Biochemist: The target is the Streptomyces transcriptional regulator WhiB, and the binder is a 68-residue minibinder.

Target: MTTTLHDLIATTPGLLCATTDPALWFSDYQADRVTAAALCHDCPLLLACRTYGLQTRQEWGVWGGLDLTAVETYCGTERGYLIHTRNGEIACEPCREVHAVVVGERRRRQLEVEHAKGGSPRGYGIHLRMGEDACEACLGAQAAKSAACRARAQQRRERPRVLSVAPDPAEPGSGAPAGVQSLAIAS

Starting binder: MKELELESRRGSLINVKVEDGKIVVKYVSDGEPIVKEFEPNSYFLQMFLLAQFSKEKVEKVEEFIKEA

Modelled complex:
């Protein structure tokens, strides 16, 4: 005649894990599991819960004040990288390798968007963050942006501060394909 | 829908079924087939699911149970 943990839980009112957020006991965040384990200290079912966790070989969560979480089950995945980081740990080598691939793939997709625009200052920055030379289109877009910024700064120094209502001749207003200025702003 | 099968945190397949007002869970552990029965809305079922699945998958199982 063996009383199960299920039977004990069903007949024991006021268990903190049942009356708070049970996801705290099973959180990806180690700090949450430390908190949950502390809450188990005064649980009337502490030994029964711990025994169940050990005998059934639970590999995740806090059972009877004991954190049985096997974070290494996620190693070699982006989720494993995030778990290490959120726990304040240096990610293991397999997790770091996967994370680098994920970041690289994201950056290449971002470059495809910028290259579809004919290159951009944003694309120039992405090339640099990937540790590669910028393509001609993105380099040209960055150079055009820098030149436009210098030209505007020079124009401000050379003009009186009194506001002129004369139209700016550099802005005819049409969507001309000479939108090099637009590419310099593309971000 | 008579059953739901999801991959656990460890990569094993866990089958969930609603039969005769009970939640029936089937899986393999160390080569042994395991069958567990739970009452609907059991806190013990919730603990079991949270131990086996990410929260996202637990929500899928809970939605399946409500719809069955």
């Amino acid at each position: 005649m063996t009383t199960t943990l299920h039977d004990l839980i069903a007949t024991t009112p006021g268990l903190l894990c049942a009356t708070t957020d049970p996801a705290l006991w099973f959180s990806d965040y180690q700090a949450d599991r430390v908190t949950a384990a502390a809450l188990c200290h005064d649980c009337p079912l502490l030994l029964a819960c711990r025994t169940y966790g050990l005998q059934t070989r639970q590999e995740w969560g806090v059972w009877g004040g004991l954190d049985l979480t096997a974070v290494e089950t996620y190693c070699g995945t982006e989720r494993g990288y995030l778990i290490h980081t959120r726990n304040g740990e240096i990610a293991c080598e397999p997790c770091r390798e996967v994370h680098a691939v994920v970041v690289g793939e994201r950056r290449r997709r971002q470059l495809e968007v910028e290259h579809a625009k004919g290159g951009s200052p944003r694309g120039y920055g992405i090339h640099l963050r990937m540790g590669e030379d910028a393509c001609e289109a993105c380099l040209g877009a960055q150079a055009a942006k820098s030149a436009a910024c210098r030209a505007r700064a020079q124009q401000r120094r050379e003009r009186p501060r009194v506001l002129s209502v004369a139209p700016d001749p550099a802005e005819p207003g049409s969507g001309a394909p000479a939108g090099v200025q637009s590419l310099a702003i593309a971000s | 829908m008579k059953e739901l099968e999801l991959e656990s945190r460890r990569g094993s397949l866990i089958n969930v079924k609603v039969e005769d007002g009970k939640i029936v869970v089937k899986y393999v552990s160390d080569g042994e087939p395991i069958v567990k029965e739970f009452e609907p809305n059991s806190y013990f079922l919730q603990m079991f699911l949270l131990a086996q699945f990410s929260k996202e998958k637990v929500e899928k199982v809970e939605e399946f149970i409500k719809e069955a």

What does the site look like?

Structural biologist: The binder's first helix lies against a largely nonpolar surface that includes target Ile9, Pro22, Phe26, Tyr52 and Trp63, while binder loops reach target Arg57, Glu59 and Trp60. All structures and outcomes here are computed, not measured. Each design edits the baseline, the best binder so far, and is compared with it.

Biochemist: If we introduce serine 42 to glycine and phenylalanine 44 to histidine, should the binder improve?

Structural biologist: No, expect a decline. Ser42 only grazes target His6, but Phe44 nestles among target Leu5, His6, Ile9 and Tyr52. A polar ring may suit that patch less well, though this design has no reliable pose and either edit could be responsible.

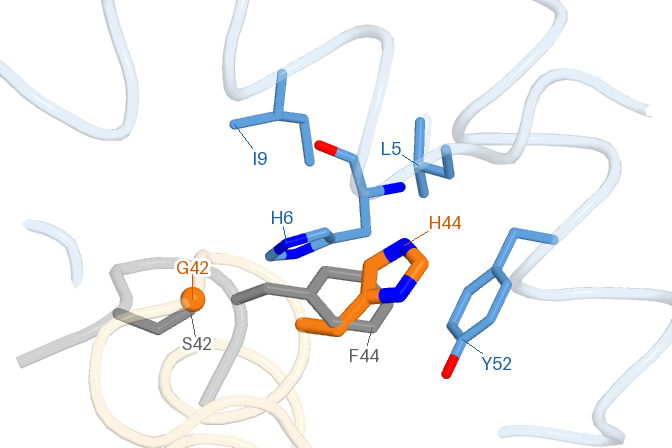
Phenylalanine 44 to histidine and serine 42 to glycine, old side chains gray and new orange, with target Leu5, His6, Ile9 and Tyr52 blue. Dashes in these pictures mark polar contacts in a single prediction; the description keeps to bonds found in a majority of the models.

Biochemist: What do arginine 10 to lysine and isoleucine 34 to glutamine do to affinity?

Structural biologist: They raise predicted affinity greatly, and this becomes the baseline. Lys10 keeps arginine's salt bridge to target Glu59 without the packing, and neither residue at 34 holds a steady target contact. The contacts don't explain the gain.

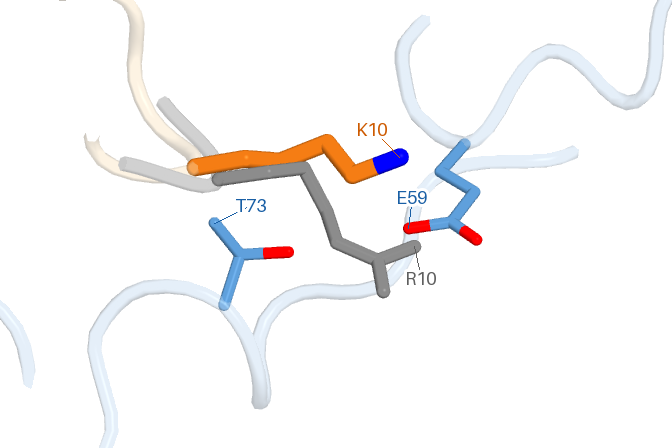
Arginine 10 to lysine, with target Glu59 and Thr73.

Biochemist: Would you keep or drop aspartate 30 to arginine with leucine 50 to phenylalanine?

Structural biologist: Drop it; predicted binding suffers badly. Asp30 pairs with target Arg57, and Leu50 rests on target Pro22 and Phe26. The edits reverse a charge and add bulk, but without a dependable pose the cause stays open.

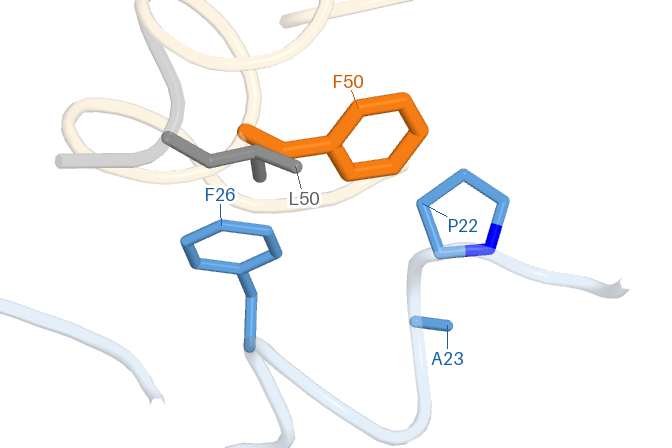
Leucine 50 to phenylalanine, with target Pro22, Ala23 and Phe26.

Biochemist: Do aspartate 30 to arginine, glutamine 46 to arginine and phenylalanine 48 to valine improve complementarity?

Structural biologist: No, modelled binding worsens sharply. Arg30 finds target backbone and Arg46 pairs with target Asp21, but the binder shifts, losing its salt bridges to target Arg57 and Glu59. Phe48 has no steady target contact, so shrinking it may disturb the binder's own packing.

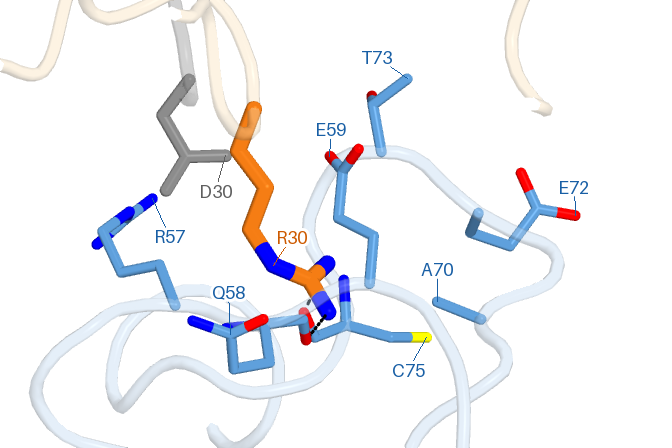
Aspartate 30 to arginine, with target Arg57, Gln58 and Glu59, the old binder overlaid on the new pose.

Biochemist: Do aspartate 30 to tryptophan, leucine 50 to threonine and alanine 51 to valine make a weaker binder?

Structural biologist: Yes, far weaker in the prediction, with no convincing placement. Tryptophan cannot replace the salt bridge to target Arg57, and both helix positions touching target Phe26 become beta-branched, which helices generally disfavor.

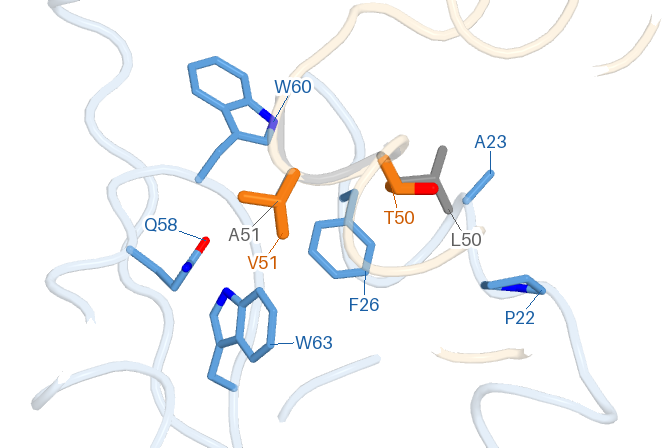
Alanine 51 to valine and leucine 50 to threonine on the earlier pose, with target Pro22, Phe26 and Trp63.

Biochemist: Does binding survive aspartate 30 to serine, alanine 51 to phenylalanine and glutamine 52 to histidine intact?

Structural biologist: No, it is predicted to weaken greatly, and no clear pose emerges. Ala51 sits against target Phe26, where a large ring might not fit. However, Asp30's charge also goes, and Gln52, which skims target Gln58, changes too.

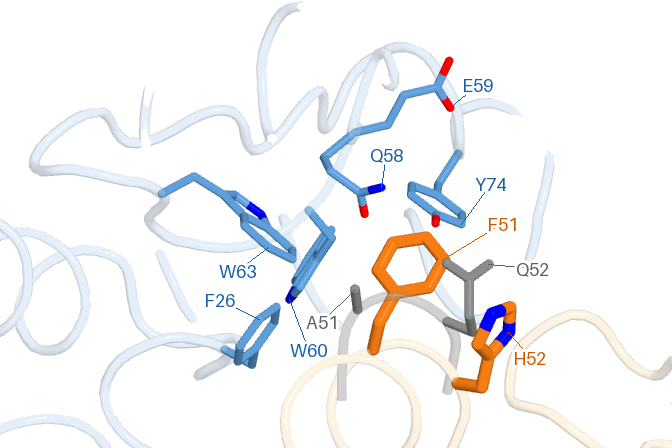
Alanine 51 to phenylalanine and glutamine 52 to histidine, with target Phe26, Gln58 and Trp63.

Biochemist: Should we expect improvement from arginine 9 to lysine and glutamate 56 to isoleucine?

Structural biologist: No, expect a steep decline. Arg9 lies against target Trp60 and hydrogen-bonds to Tyr74, while binder Glu56 pairs with target Arg79. The new pose is uncertain, but losing the flat guanidinium group or that salt bridge could matter.

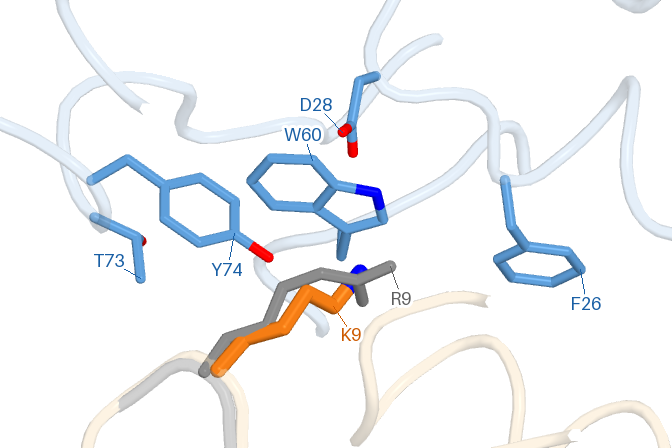
Arginine 9 to lysine on the earlier pose, with target Trp60 and Tyr74.

Biochemist: How does affinity respond to phenylalanine 44 to histidine, leucine 50 to tryptophan and serine 54 to tryptophan?

Structural biologist: Predicted affinity falls a long way. Phe44 and Leu50 both supply nonpolar packing, whereas Ser54 merely brushes target Tyr74 and Arg79. Polarity at 44 or crowding by the tryptophans may hurt; no trustworthy pose distinguishes them.

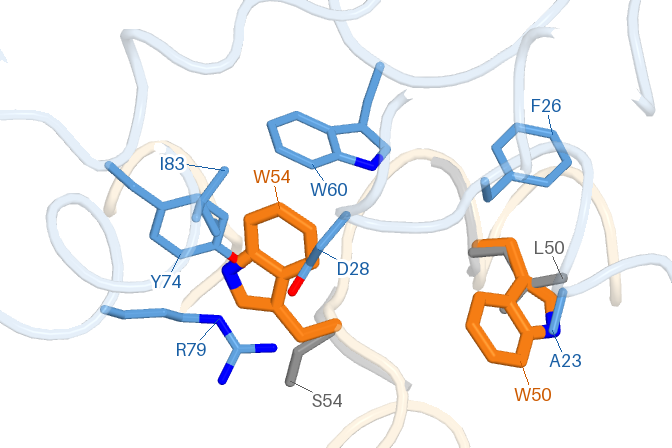
Leucine 50 to tryptophan and serine 54 to tryptophan on the earlier pose, with target Phe26, Tyr74 and Arg79.

Biochemist: Keep or drop aspartate 30 to phenylalanine, tyrosine 43 to tryptophan and alanine 51 to phenylalanine?

Structural biologist: Drop them; computed binding is much poorer, and the pose is unresolved. Tyr43 fits against target Ile9, Cys17, Ala18 and Pro22. Enlarging it and Ala51 may overfill the interface, while Asp30's salt bridge is removed.

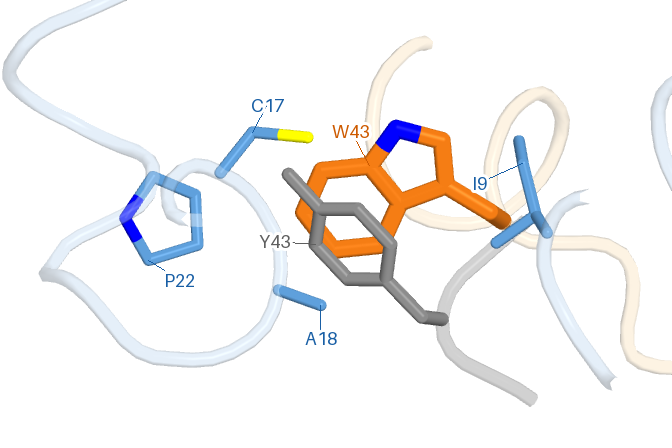
Tyrosine 43 to tryptophan, with target Ile9, Cys17, Ala18 and Pro22.

Biochemist: Do lysine 36 to glutamate and tyrosine 43 to histidine improve the fit?

Structural biologist: Yes, predicted binding improves, and both join the baseline. Lys36 has no stable target partner, whereas Glu36 hydrogen-bonds to target His6 and Tyr52. His43 keeps tyrosine's packing partners, and Arg9 gains a salt bridge to target Asp28. The new bonds plausibly help, though neither edit is isolated.

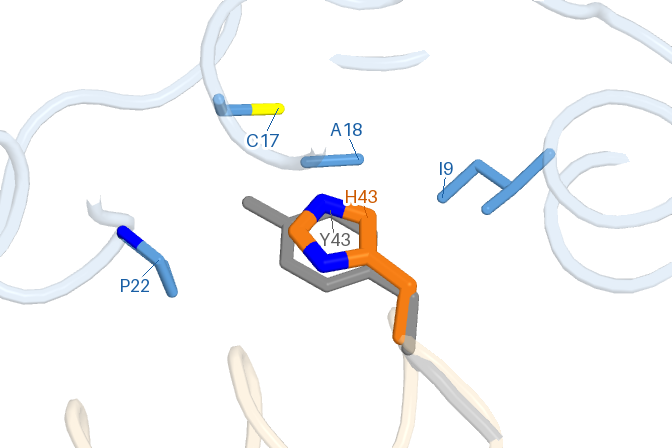
Tyrosine 43 to histidine, with target Ile9, Cys17, Ala18 and Pro22.

Biochemist: Is the binder weaker with glutamate 37 to leucine and histidine 43 to lysine?

Structural biologist: Yes, it is predicted weaker. Of the ring's target partners, Lys43 retains only Ala18. Leu37 loses a faint touch on target His6, and Glu36's hydrogen bond to that residue goes too, so either edit may contribute.

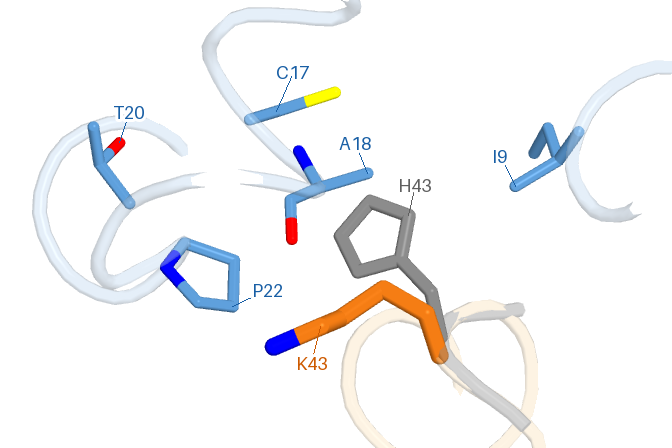
Histidine 43 to lysine, with target Ile9, Cys17, Ala18 and Pro22.

Biochemist: Does binding survive aspartate 30 to arginine, glutamine 46 to arginine and leucine 50 to phenylalanine?

Structural biologist: Yes, and it is predicted to improve, giving a new baseline. Arg30 trades the salt bridge to target Arg57 for hydrogen bonds to the backbone of target Gln58, Leu68 and Glu72, perhaps offsetting the like charge nearby. Phe50 adds target Ala23 to leucine's partners, while Arg46 only skims target Pro22 and binder His43 loses packing. Each edit also appears in an earlier losing design, so context seems to matter.

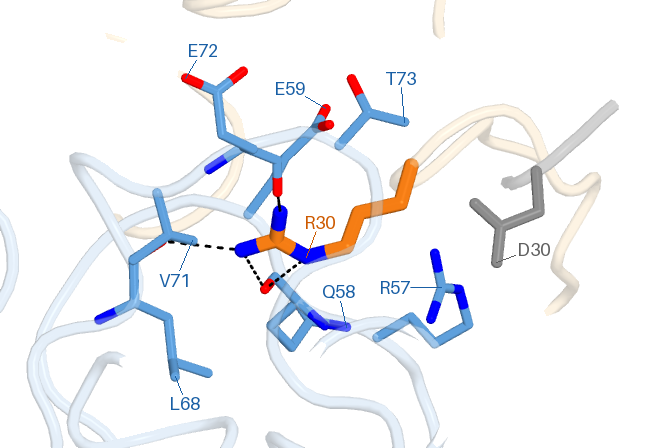
Aspartate 30 to arginine, with target Arg57, Gln58, Leu68 and Glu72, the old binder overlaid on the new pose.

Biochemist: If we introduce serine 29 to arginine and arginine 30 to aspartate, should we expect improvement?

Structural biologist: No, expect a decline. Arg29 pairs with target Glu59 and Asp30 with target Arg57, but Arg30's bonds to the target backbone vanish, as does binder Glu32's salt bridge. The new charge pairs apparently don't compensate.

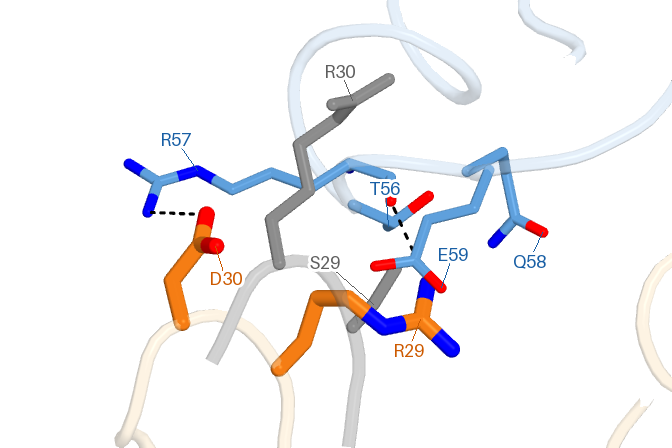
Arginine 30 to aspartate and serine 29 to arginine, with target Arg57 and Glu59, the old binder overlaid on the new pose.

Biochemist: What do arginine 30 to alanine, glutamate 36 to aspartate and phenylalanine 44 to histidine do to affinity?

Structural biologist: They reduce modelled affinity severely. Ala30 keeps only packing against target Arg57, and Asp36 seems too short to reach target His6 and Tyr52. His44 hydrogen-bonds to both of those but loses target Trp63. Any of these losses could count.

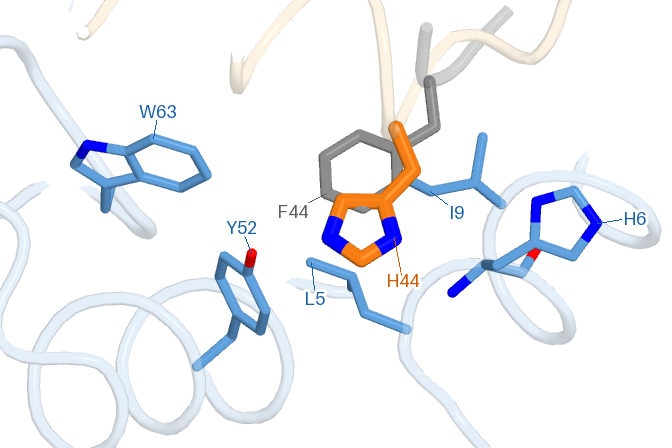
Phenylalanine 44 to histidine, with target His6, Tyr52 and Trp63.

Biochemist: Would you keep phenylalanine 44 to histidine with alanine 51 to valine?

Structural biologist: Drop it; predicted binding suffers heavily. The binder shifts, and of phenylalanine's partners His44 retains only target His6. Val51 still meets target Phe26 and Trp63, though its extra bulk could contribute to the movement.

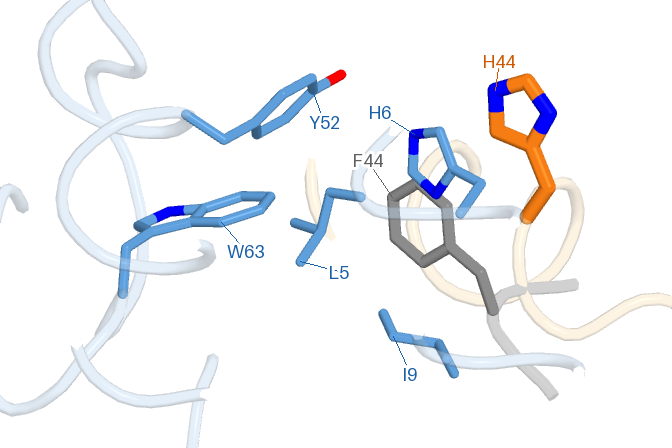
Phenylalanine 44 to histidine, with target Leu5, His6, Ile9 and Tyr52.

Biochemist: Do phenylalanine 44 to valine and alanine 51 to glutamate improve complementarity?

Structural biologist: No, computed binding is far worse, with no credible pose. Valine probably cannot span phenylalanine's patch, and glutamate would bring a charge to where alanine meets the rings of target Phe26 and Trp63.

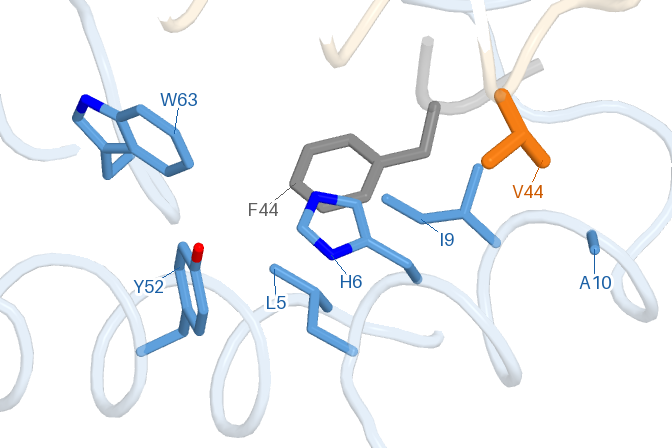
Phenylalanine 44 to valine, with target Leu5, Ile9, Tyr52 and Trp63.

Biochemist: Do arginine 9 to aspartate, lysine 10 to arginine and arginine 46 to threonine weaken the binder?

Structural biologist: Yes, a large loss is predicted. Position 9 leaves target Phe26, Asp28 and Trp60 for Tyr74 and Arg79. Binder Arg10 pairs with target Glu59, and position 46 stays marginal. Losing Arg9's network is a plausible cause, though not an isolated one.

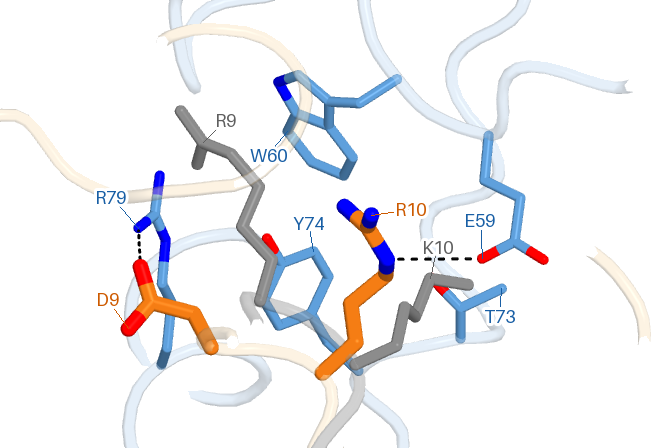
Lysine 10 to arginine and arginine 9 to aspartate, with target Glu59, Trp60 and Arg79, the old binder overlaid on the new pose.

Biochemist: Does binding come through arginine 30 to lysine and phenylalanine 44 to isoleucine intact?

Structural biologist: No, it is expected to weaken. Lys30 still lies against target Arg57 and Glu59 but lacks arginine's hydrogen bonds, suggesting that charge alone is insufficient. Ile44 keeps most of its patch but misses target Trp63.

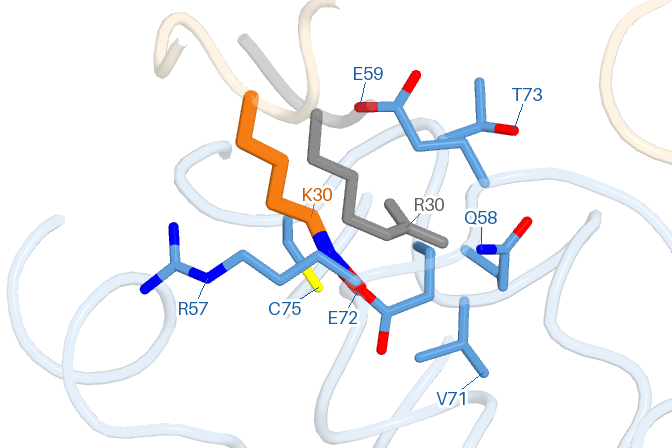
Arginine 30 to lysine, with target Arg57, Gln58, Glu59 and Glu72.

Biochemist: Which design is best overall?

Structural biologist: The one carrying Lys10, Arg30, Gln34, Glu36, His43, Arg46 and Phe50. It is predicted to bind far better than the starting binder, with a confidently modelled interface.

Final binder: MKELELESRKGSLINVKVEDGKIVVKYVSRGEPQVEEFEPNSHFLRMFLFAQFSKEKVEKVEEFIKEA

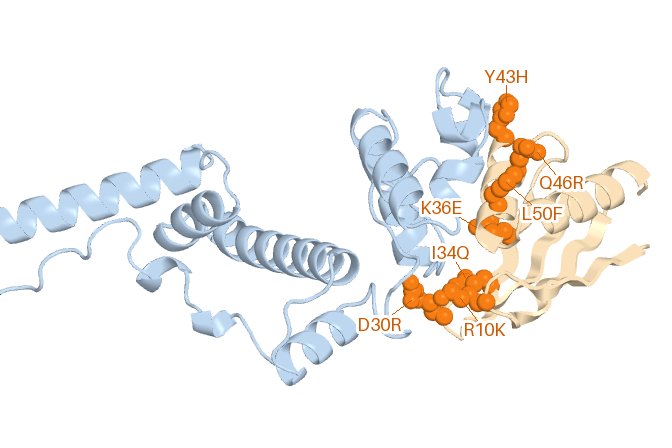
The final complex, target pale blue and binder pale orange, with side chains that differ from the start as orange spheres.

Biochemist: So what does this target want from a binder?

Structural biologist: The predictions favor a nonpolar helix face: Phe44 reaching target Leu5, His6, Ile9, Tyr52 and Trp63, Phe50 covering target Pro22, Ala23 and Phe26, and Met47 and a small Ala51 against target Phe26 and Trp63. Around it, they favor long polar side chains: Arg9 at target Asp28 and Trp60, Lys10 beside target Glu59, Glu36 at target His6 and Tyr52, and, in this background, Arg30 bonding to target backbone. Binder Tyr27, Ser29, Glu32, Gln34 and Gln52 add polar contacts along target Thr56 to Gln58.

They disfavor designs with smaller or polar residues at binder position 44, bulk or charge at 51, lysine or tryptophan at 43, a shorter acid at 36, or a replacement for Arg9. Since every design combines edits, these preferences remain inferences.